# Substitutions in a minibinder against an Azospirillum invasion associated locus B family protein

The target is an invasion associated locus B family protein from Azospirillum, and the sequence used here may represent a single domain of it. The site consists mainly of strands and loops, with hydrophobic side chains lying beside polar residues and accessible backbone groups.

Target sequence: MTAMRKAIITGALAALPLLMSGAPAIAVEPGKTFGDWQTECETPPDGKPRCFLSQTRVMENKEAKQATRILKASLGYFAPDGKGVMVVILPLGVDLRAGAALTIDDGKPLPLTYQQCIQDGCLANAPMDEATLTALRRSKGAQIAVRPYGGTQAVAFPISTKGITDGLAALKP

Starting design, a helical minibinder of 64 residues: MSEKTKEFKRMAIELYQKSRNPAAMELAFEIFGEVLPAENEEEIEEVVDKNIEELEEMYRKYVQ

The predicted pose of the binder on its target:
């Protein structure tokens, strides 16, 4: 009897296939960078894991250990119908009735609809139809405008659109 | 980053977080909107020079 008959060993059978072949072919991993966007995945309480692109803009003074998030933008296909959506967390202290808007390059403002405000900020969203996603892919940049409560002028915060093309492609199964 | 720029950022962040006043909050938002697109220290220093007097006044009035 030779050690080769131990090949049998089963080892071939059980363990290794799990290591070698068991990995699902996942197109997206959390934390992968596409330009100025990175992938993020979350699991809703009663839902499937969803992955999306995210970008966070901050004002910070690292030496004083001070920071405040100005916005977080999430872009992907995580709407219930699988269509494109952008969700943005905006600062507290905005005028909710004035609304928020996305402008891609010099295009027409797209309304962002406020949904709720929590301690971390005010959440707003818009559907991203194919024309809008195409405009984002081709754009040099975008901005999100809010109105400060009690203010008379909107304030715009820039967001980068670098990496949206490759990032959105990676999100599709 | 200069000491002036560090103090400016500290005051703007605290103005947003603590002031509880609409005009002070509007100034903080405007400062954030001007700093975020800046690509270098010189552009940030221009934002500082433009806003520092008003920021110091609002900070003293509504934060301190």
């Amino acid at each position: 009897m030779t050690a080769m008959r131990k090949a049998i060993i089963t080892g071939a059978l059980a363990a290794l296939p799990l290591l070698m072949s068991g990995a699902p072919a996942i197109a997206v991993e959390p934390g992968k960078t596409f330009g100025d966007w990175q992938t993020e995945c979350e699991t809703p309480p009663d839902g499937k894991p969803r992955c999306f692109l995210s970008q966070t803009r901050v004002m910070e003074n690292k030496e004083a250990k001070q920071a405040t998030r100005i916005l977080k933008a999430s872009l992907g296909y995580f709407a219930p119908d699988g269509k494109g959506v952008m969700v943005v967390i905006l600062p507290l202290g905005v005028d909710l009735r004035a609304g928020a808007a996305l402008t891609i390059d010099d295009g027409k403002p797209l309304p962002l609809t406020y949904q709720q405000c929590i301690q971390d900020g005010c959440l707003a969203n818009a559907p991203m139809d194919e024309a809008t996603l195409t405009a984002l892919r081709r754009s040099k940049g975008a901005q999100i405008a809010v109105r400060p409560y009690g203010g008379t002028q909107a304030v715009a915060f820039p967001i980068s659109t670098k990496g949206i093309t490759d990032g959105l492609a990676a999100l599709k199964p | 980053m200069s000491e002036k720029t560090k103090e400016f950022k500290r005051m703007a962040i605290e103005l947003y977080q603590k002031s509880r006043n609409p005009a002070a909050m509007e100034l903080a938002f405007e400062i954030f909107g001007e700093v975020l697109p800046a690509e270098n220290e010189e552009e940030i220093e221009e934002v500082v020079d433009k806003n520092i007097e008003e920021l110091e006044e609002m900070y003293r009035k509504y934060v301190q």

In the starting model, binder helix 1 lies mostly along target M59 to T68. Helix 2 meets target R57, M59, I70, P91 and the stretch from V146 to P158. All structures and outcomes below come from computational prediction, with no experimental measurement.

## The hydrophobic face and its bordering loops

When K9W and F29W are introduced into the starting design, predicted binding declines sharply. Binder K9 originally rests against target M59, while F29 sits among target P91, V94, V146, P148 and V155. The variant cannot be placed reliably on the target and is discarded. Tryptophan may be too large for the space around position 29, although either substitution could be responsible.

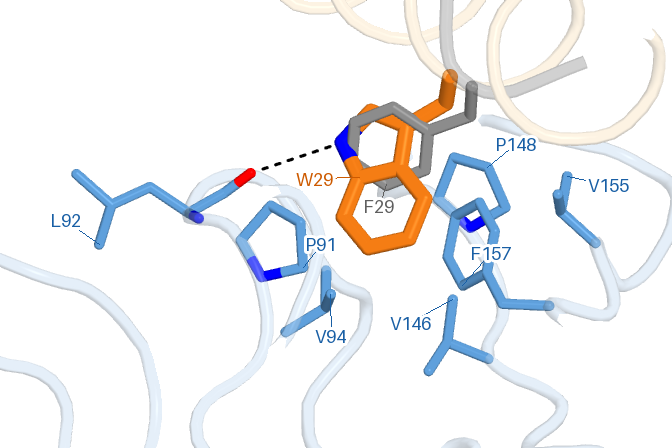
Binder F29W among target P91, V94, V146, P148 and V155, with the old side chain in gray, the new one in orange and target residues in blue. Here and below, any dashes link polar atoms that lie close in one sampled model; a bond that most other predictions lack is treated as absent in the text.

On this prediction, E14D with P22R would leave binding about the same. The shorter binder D14 retains the hydrogen bond to target Q66. In helix 2, R22 lies against target Y149 and G150, where proline only grazed Y149. The added contact brings no evident benefit, and the starting design is retained.

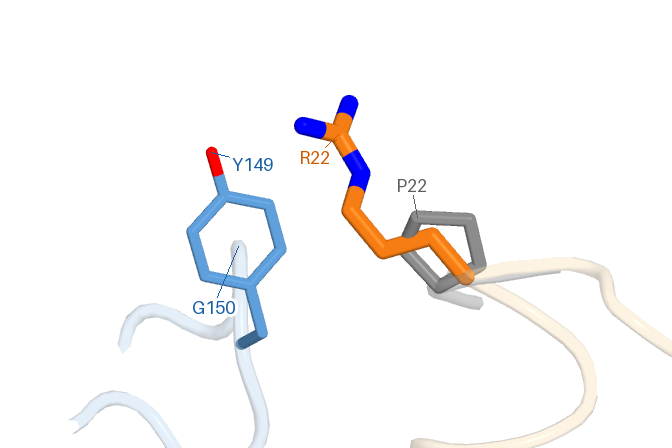
Binder P22R beside target Y149 and G150.

Here K9I and M25I are examined. They enhance predicted binding, and both are carried forward. Binder I9 contacts target M59 as lysine did, plausibly giving the methionine a better, fully nonpolar partner. Position 25 stays at the margin, near target G93, and binder L36 gains contact with target M59. The contributions of the two substitutions cannot be separated.

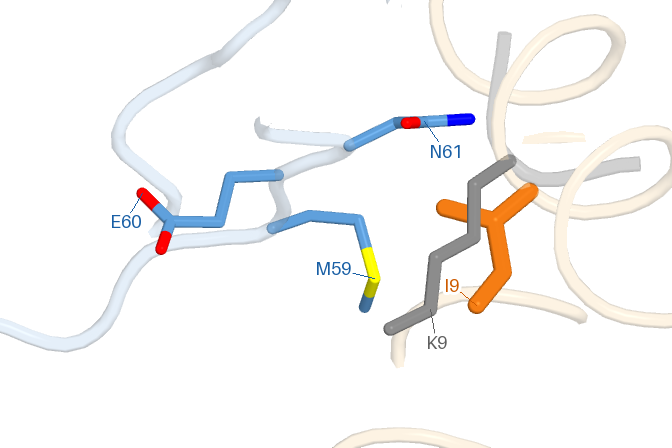
Binder K9I beside target M59, E60 and N61.

## Helix 2 along the target strands and the P148 loop

When K6H, E26Y and P37I enter the best design so far, modelled binding declines, and they are dropped. Binder H6 hydrogen bonds to target N61 and E63 but lacks the lysine's salt bridge to E63. Y26 reaches target V155 while giving up the glutamate's hydrogen bond to the target T152 backbone. I37 touches target P158 as proline did, so the lost polar interactions are the likelier cause.

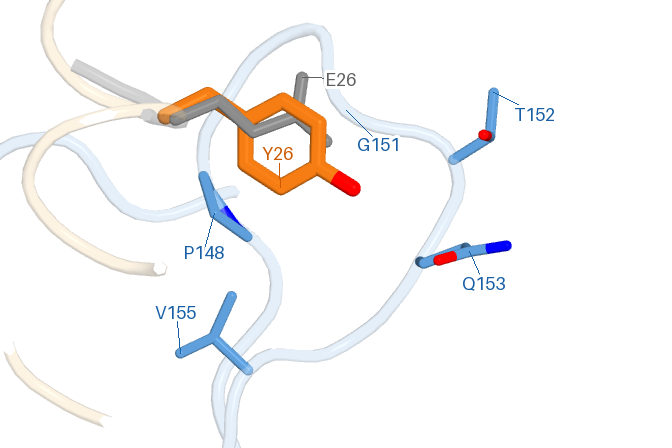
Binder E26Y with target P148, G151, T152, Q153 and V155.

By the same calculation, F32M with Q64L would make binding weaker, and neither is kept. Binder F32 spans target M59, T68 and I70, whereas methionine reaches only M59 and I70. Binder position 64 makes no lasting contact in either form. This suggests that the cost comes from trading a broad ring for a flexible chain that covers less of the strand surface.

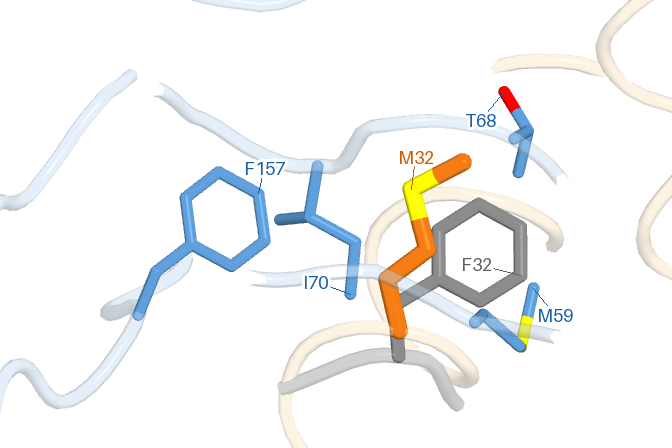
Binder F32M against target M59, T68, I70 and F157.

Here E26K is combined with L36I, and predicted binding is greatly diminished. In the best design so far, E26 hydrogen bonds to the target T152 backbone, while L36 makes a backbone hydrogen bond with target R57 and contacts target M59, I70 and P158. No dependable complex emerges, and the pair is dropped. Lysine cannot accept a hydrogen bond as glutamate does, and isoleucine branches closer to the backbone than leucine; either difference could matter.

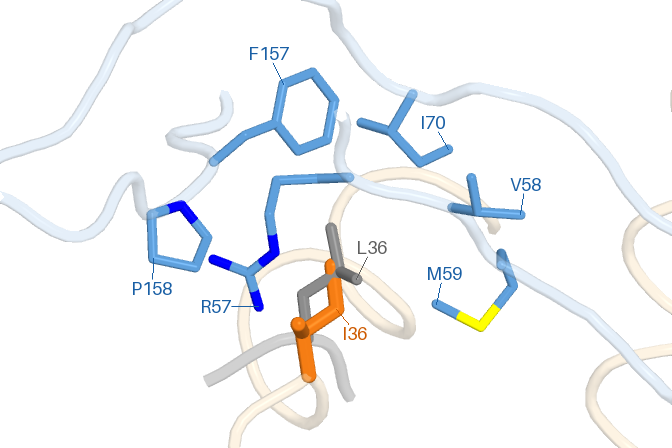
Binder L36I, overlaid on the earlier design's pose, near target R57, M59, I70 and P158.

When Q17K and E26K are introduced together, computed binding also falls steeply. Binder Q17 ordinarily hydrogen bonds to the backbone of target A67, so both substitutions replace side chains that engage the target's main chain. The variant has no reliable placement and is set aside. E26K is common to this variant and the previous one, which casts suspicion on it without isolating it.

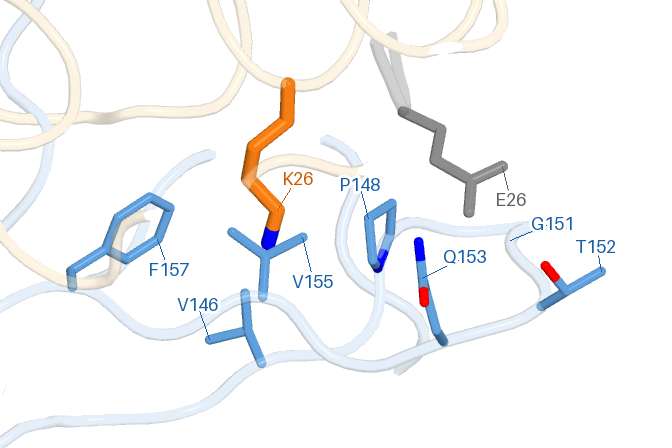
Binder E26K, overlaid on the earlier design's pose, near target P148, G151, T152 and Q153.

## The polar edge at target N61 to Q66 and the neighboring strands

On this prediction, R10L with E14D would make binding far weaker, so the pair is not adopted. Beforehand, binder R10 lies along target A64 and Q66, and E14 hydrogen bonds to that same glutamine. The variant's own contacts are too uncertain to interpret. Because E14D is tolerated alongside P22R, the likelier problem is leucine replacing a long, charged side chain at a largely polar surface.

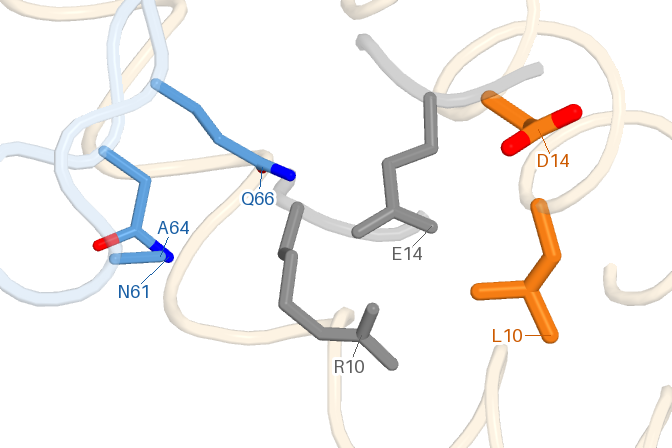
Binder R10L and E14D, overlaid on the earlier design's pose, near target N61, A64 and Q66.

Here K6Y and F32I are examined. They greatly diminish modelled binding and are rejected. Binder Y6 only brushes target N61 and E63, losing the backbone hydrogen bond and the salt bridge. I32 keeps target M59 and I70 but exchanges T68 for F157, and binder Y16 loses its hydrogen bond to the target L92 backbone. Disruption at several points may account for the size of the decline.

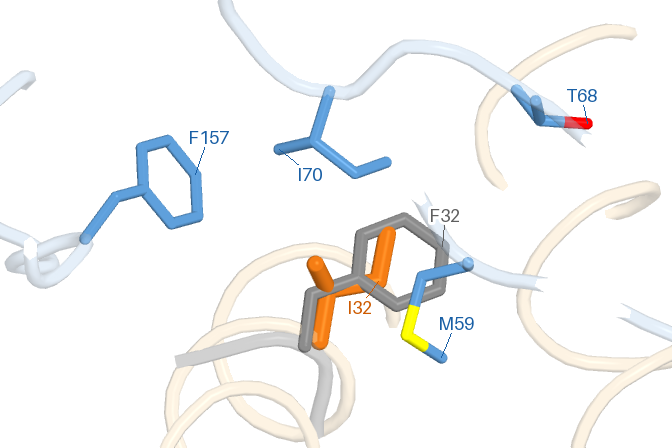
Binder F32I against target M59, T68, I70 and F157.

## The middle and end of helix 2

With E30M and E41D introduced, predicted binding improves, and this variant becomes the best design so far. Binder E30 hydrogen bonds to target Q153, whereas M30 makes only glancing contact with target Q153 and V155. Position 41, in helix 3, has no consistent target contact before or after. The contacts do not explain the gain.

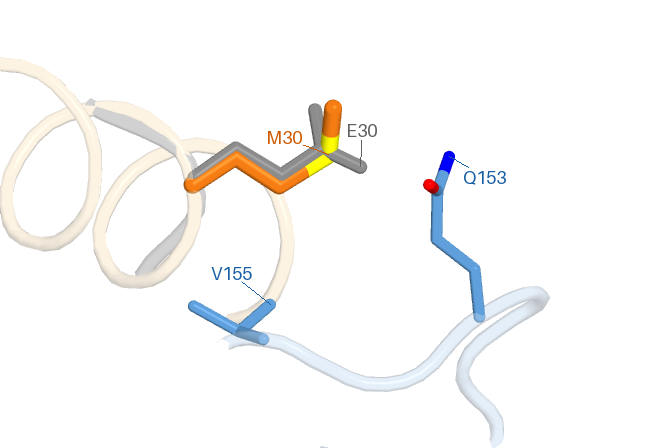
Binder E30M beside target Q153 and V155.

According to the prediction, N21D with F32M would weaken binding, and both are left out. Binder loop position 21 does not engage the target steadily in either form. M32 again fails to reach target T68, and binder I9 and L36 both lose contact with target M59. A repeated decline with a different companion substitution strengthens the case against methionine here.

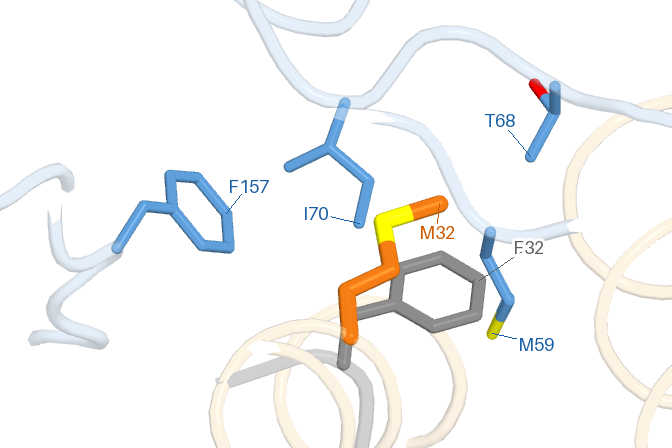
Binder F32M with target M59, T68, I70 and F157.

Here T5A, G33A and P37A are examined together. Predicted binding is enhanced, and all three are carried forward. Binder A33 rests on target F157, which glycine scarcely reached, while A37 has less contact with target P158 than proline had. Position 5 remains out of steady contact. The added methyl group at 33 may fill a small gap, and alanine generally favors helices, but no single substitution can be credited.

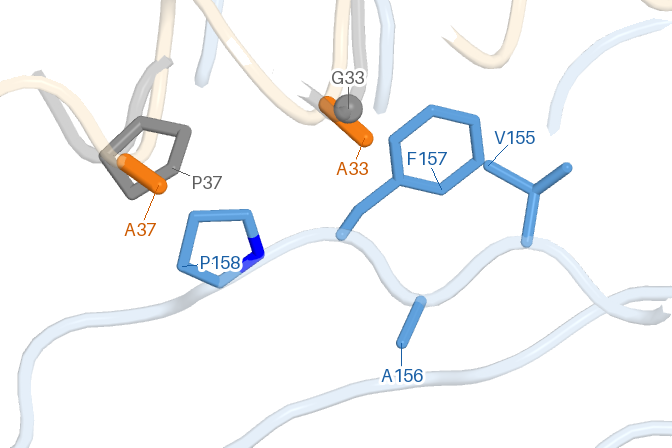
Binder G33A and P37A beside target V155, A156, F157 and P158.

## Polar and aromatic contacts across both helices

When K6W and E26H are introduced into this updated design, modelled binding declines, and neither is retained. Binder W6 keeps the backbone hydrogen bond to target N61 but cannot form the salt bridge with target E63. H26 touches only target P148, whereas glutamate also contacts target G151 and hydrogen bonds to T152 and to the backbones of T152 and Q153. Aromatic rings appear to replace these charged groups poorly.

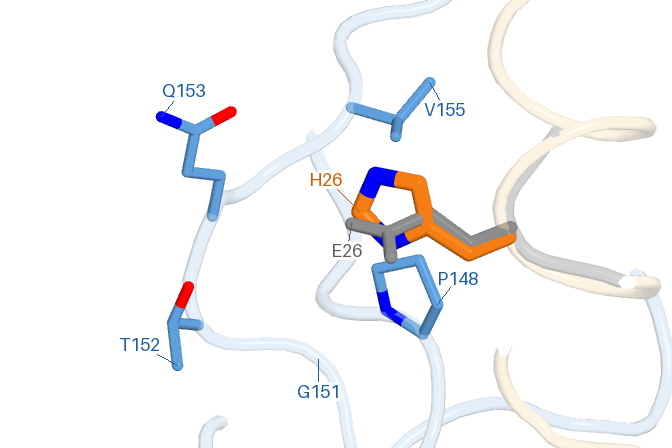
Binder E26H with target P148, G151, T152 and Q153.

On this prediction, I13N, E14T and E26A would make binding much weaker. Binder I13 normally lies across target M59, E60, Q66 and T68, while E14 by now only skims Q66. The variant yields no trustworthy complex and is discarded. Asparagine probably suits the packed position 13 poorly, and alanine at 26 lacks the carboxylate that engages the target T152 loop.

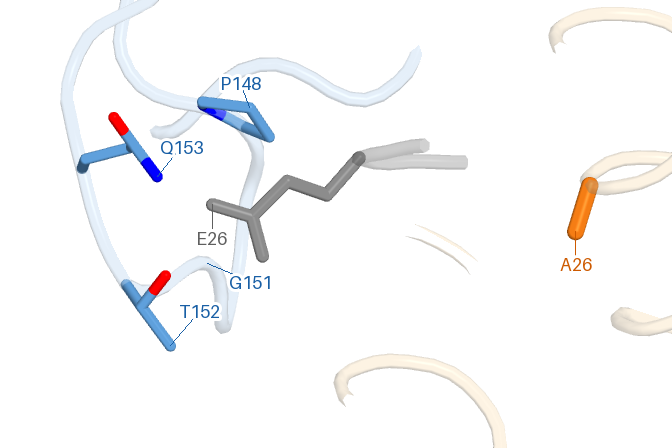
Binder E26A, overlaid on the earlier design's pose, near target P148, G151, T152 and Q153.

Here E3R is paired with F32A. Computed binding is essentially unaffected, so the best design so far stands. Binder R3 removes a negative charge from near target E63 and forms no stable contact itself. A32 loses target T68, but binder Y16 now contacts target T68 and I70, and binder A12 meets target M59. These neighbors may compensate for the missing ring in a way not seen with methionine or isoleucine, or reduced repulsion may offset a loss.

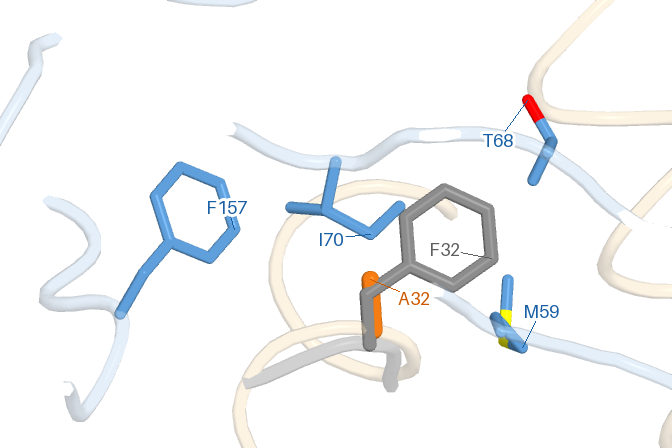
Binder F32A against target M59, T68, I70 and F157.

When R10H and F29Y are introduced, predicted binding declines, and they are not taken up. Binder H10 hydrogen bonds to target Q66 but no longer reaches target N61 or A64. Y29 keeps the phenylalanine's contacts and adds a hydrogen bond to the target L92 backbone. Elsewhere, binder Q17 loses its bond to target A67, and binder F32 loses target T68. The new hydrogen bonds apparently do not repay these losses.

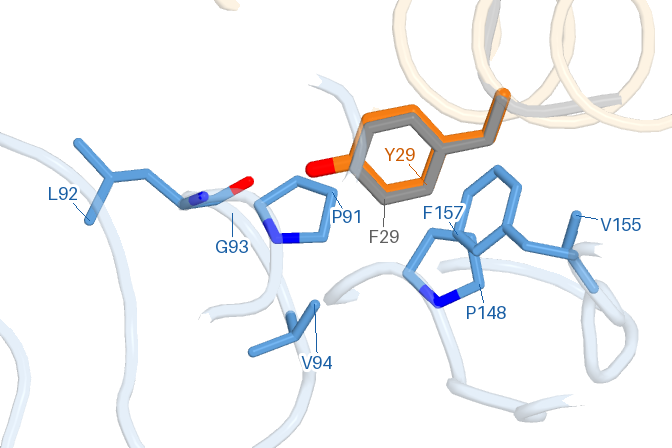
Binder F29Y among target P91, L92, P148, V155 and F157.

## The complete interface

The best design overall carries T5A, K9I, M25I, E30M, G33A, P37A and E41D. It is predicted to bind far better than the starting design, and its interface is modelled with confidence.

Final sequence: MSEKAKEFIRMAIELYQKSRNPAAIELAFMIFAEVLAAENDEEIEEVVDKNIEELEEMYRKYVQ

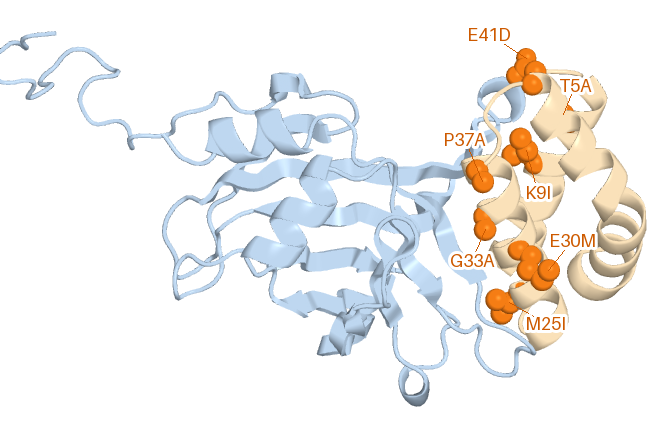
The final complex, with the target in pale blue, the binder in pale orange and side chains that differ from the start as orange spheres.

On binder helix 1, the predictions favor nonpolar I9 and I13 against target M59, together with long, positively charged side chains at the polar edge: K6 at target E63 and R10 along target N61, A64 and Q66. Binder Y16 and Q17 supply hydrogen bonds to the target backbone.

On helix 2, they favor glutamate at 26 to bond with the target T152 loop, phenylalanine at 29 among target P91, V146, P148 and V155, and phenylalanine at 32 across target M59, T68 and I70. Alanine at 32 is tolerated alongside E3R. The favored design also places a small A33 on target F157, L36 by target I70 and P158, and M30 beside target Q153.

Because the substitutions come in groups, these preferences are inferences. The predictions disfavor variants that replace binder K6, R10 or E26, enlarge F29, put methionine or isoleucine at 32, or include I13N or L36I. They favor preserving the charged anchors while making modest nonpolar changes around them.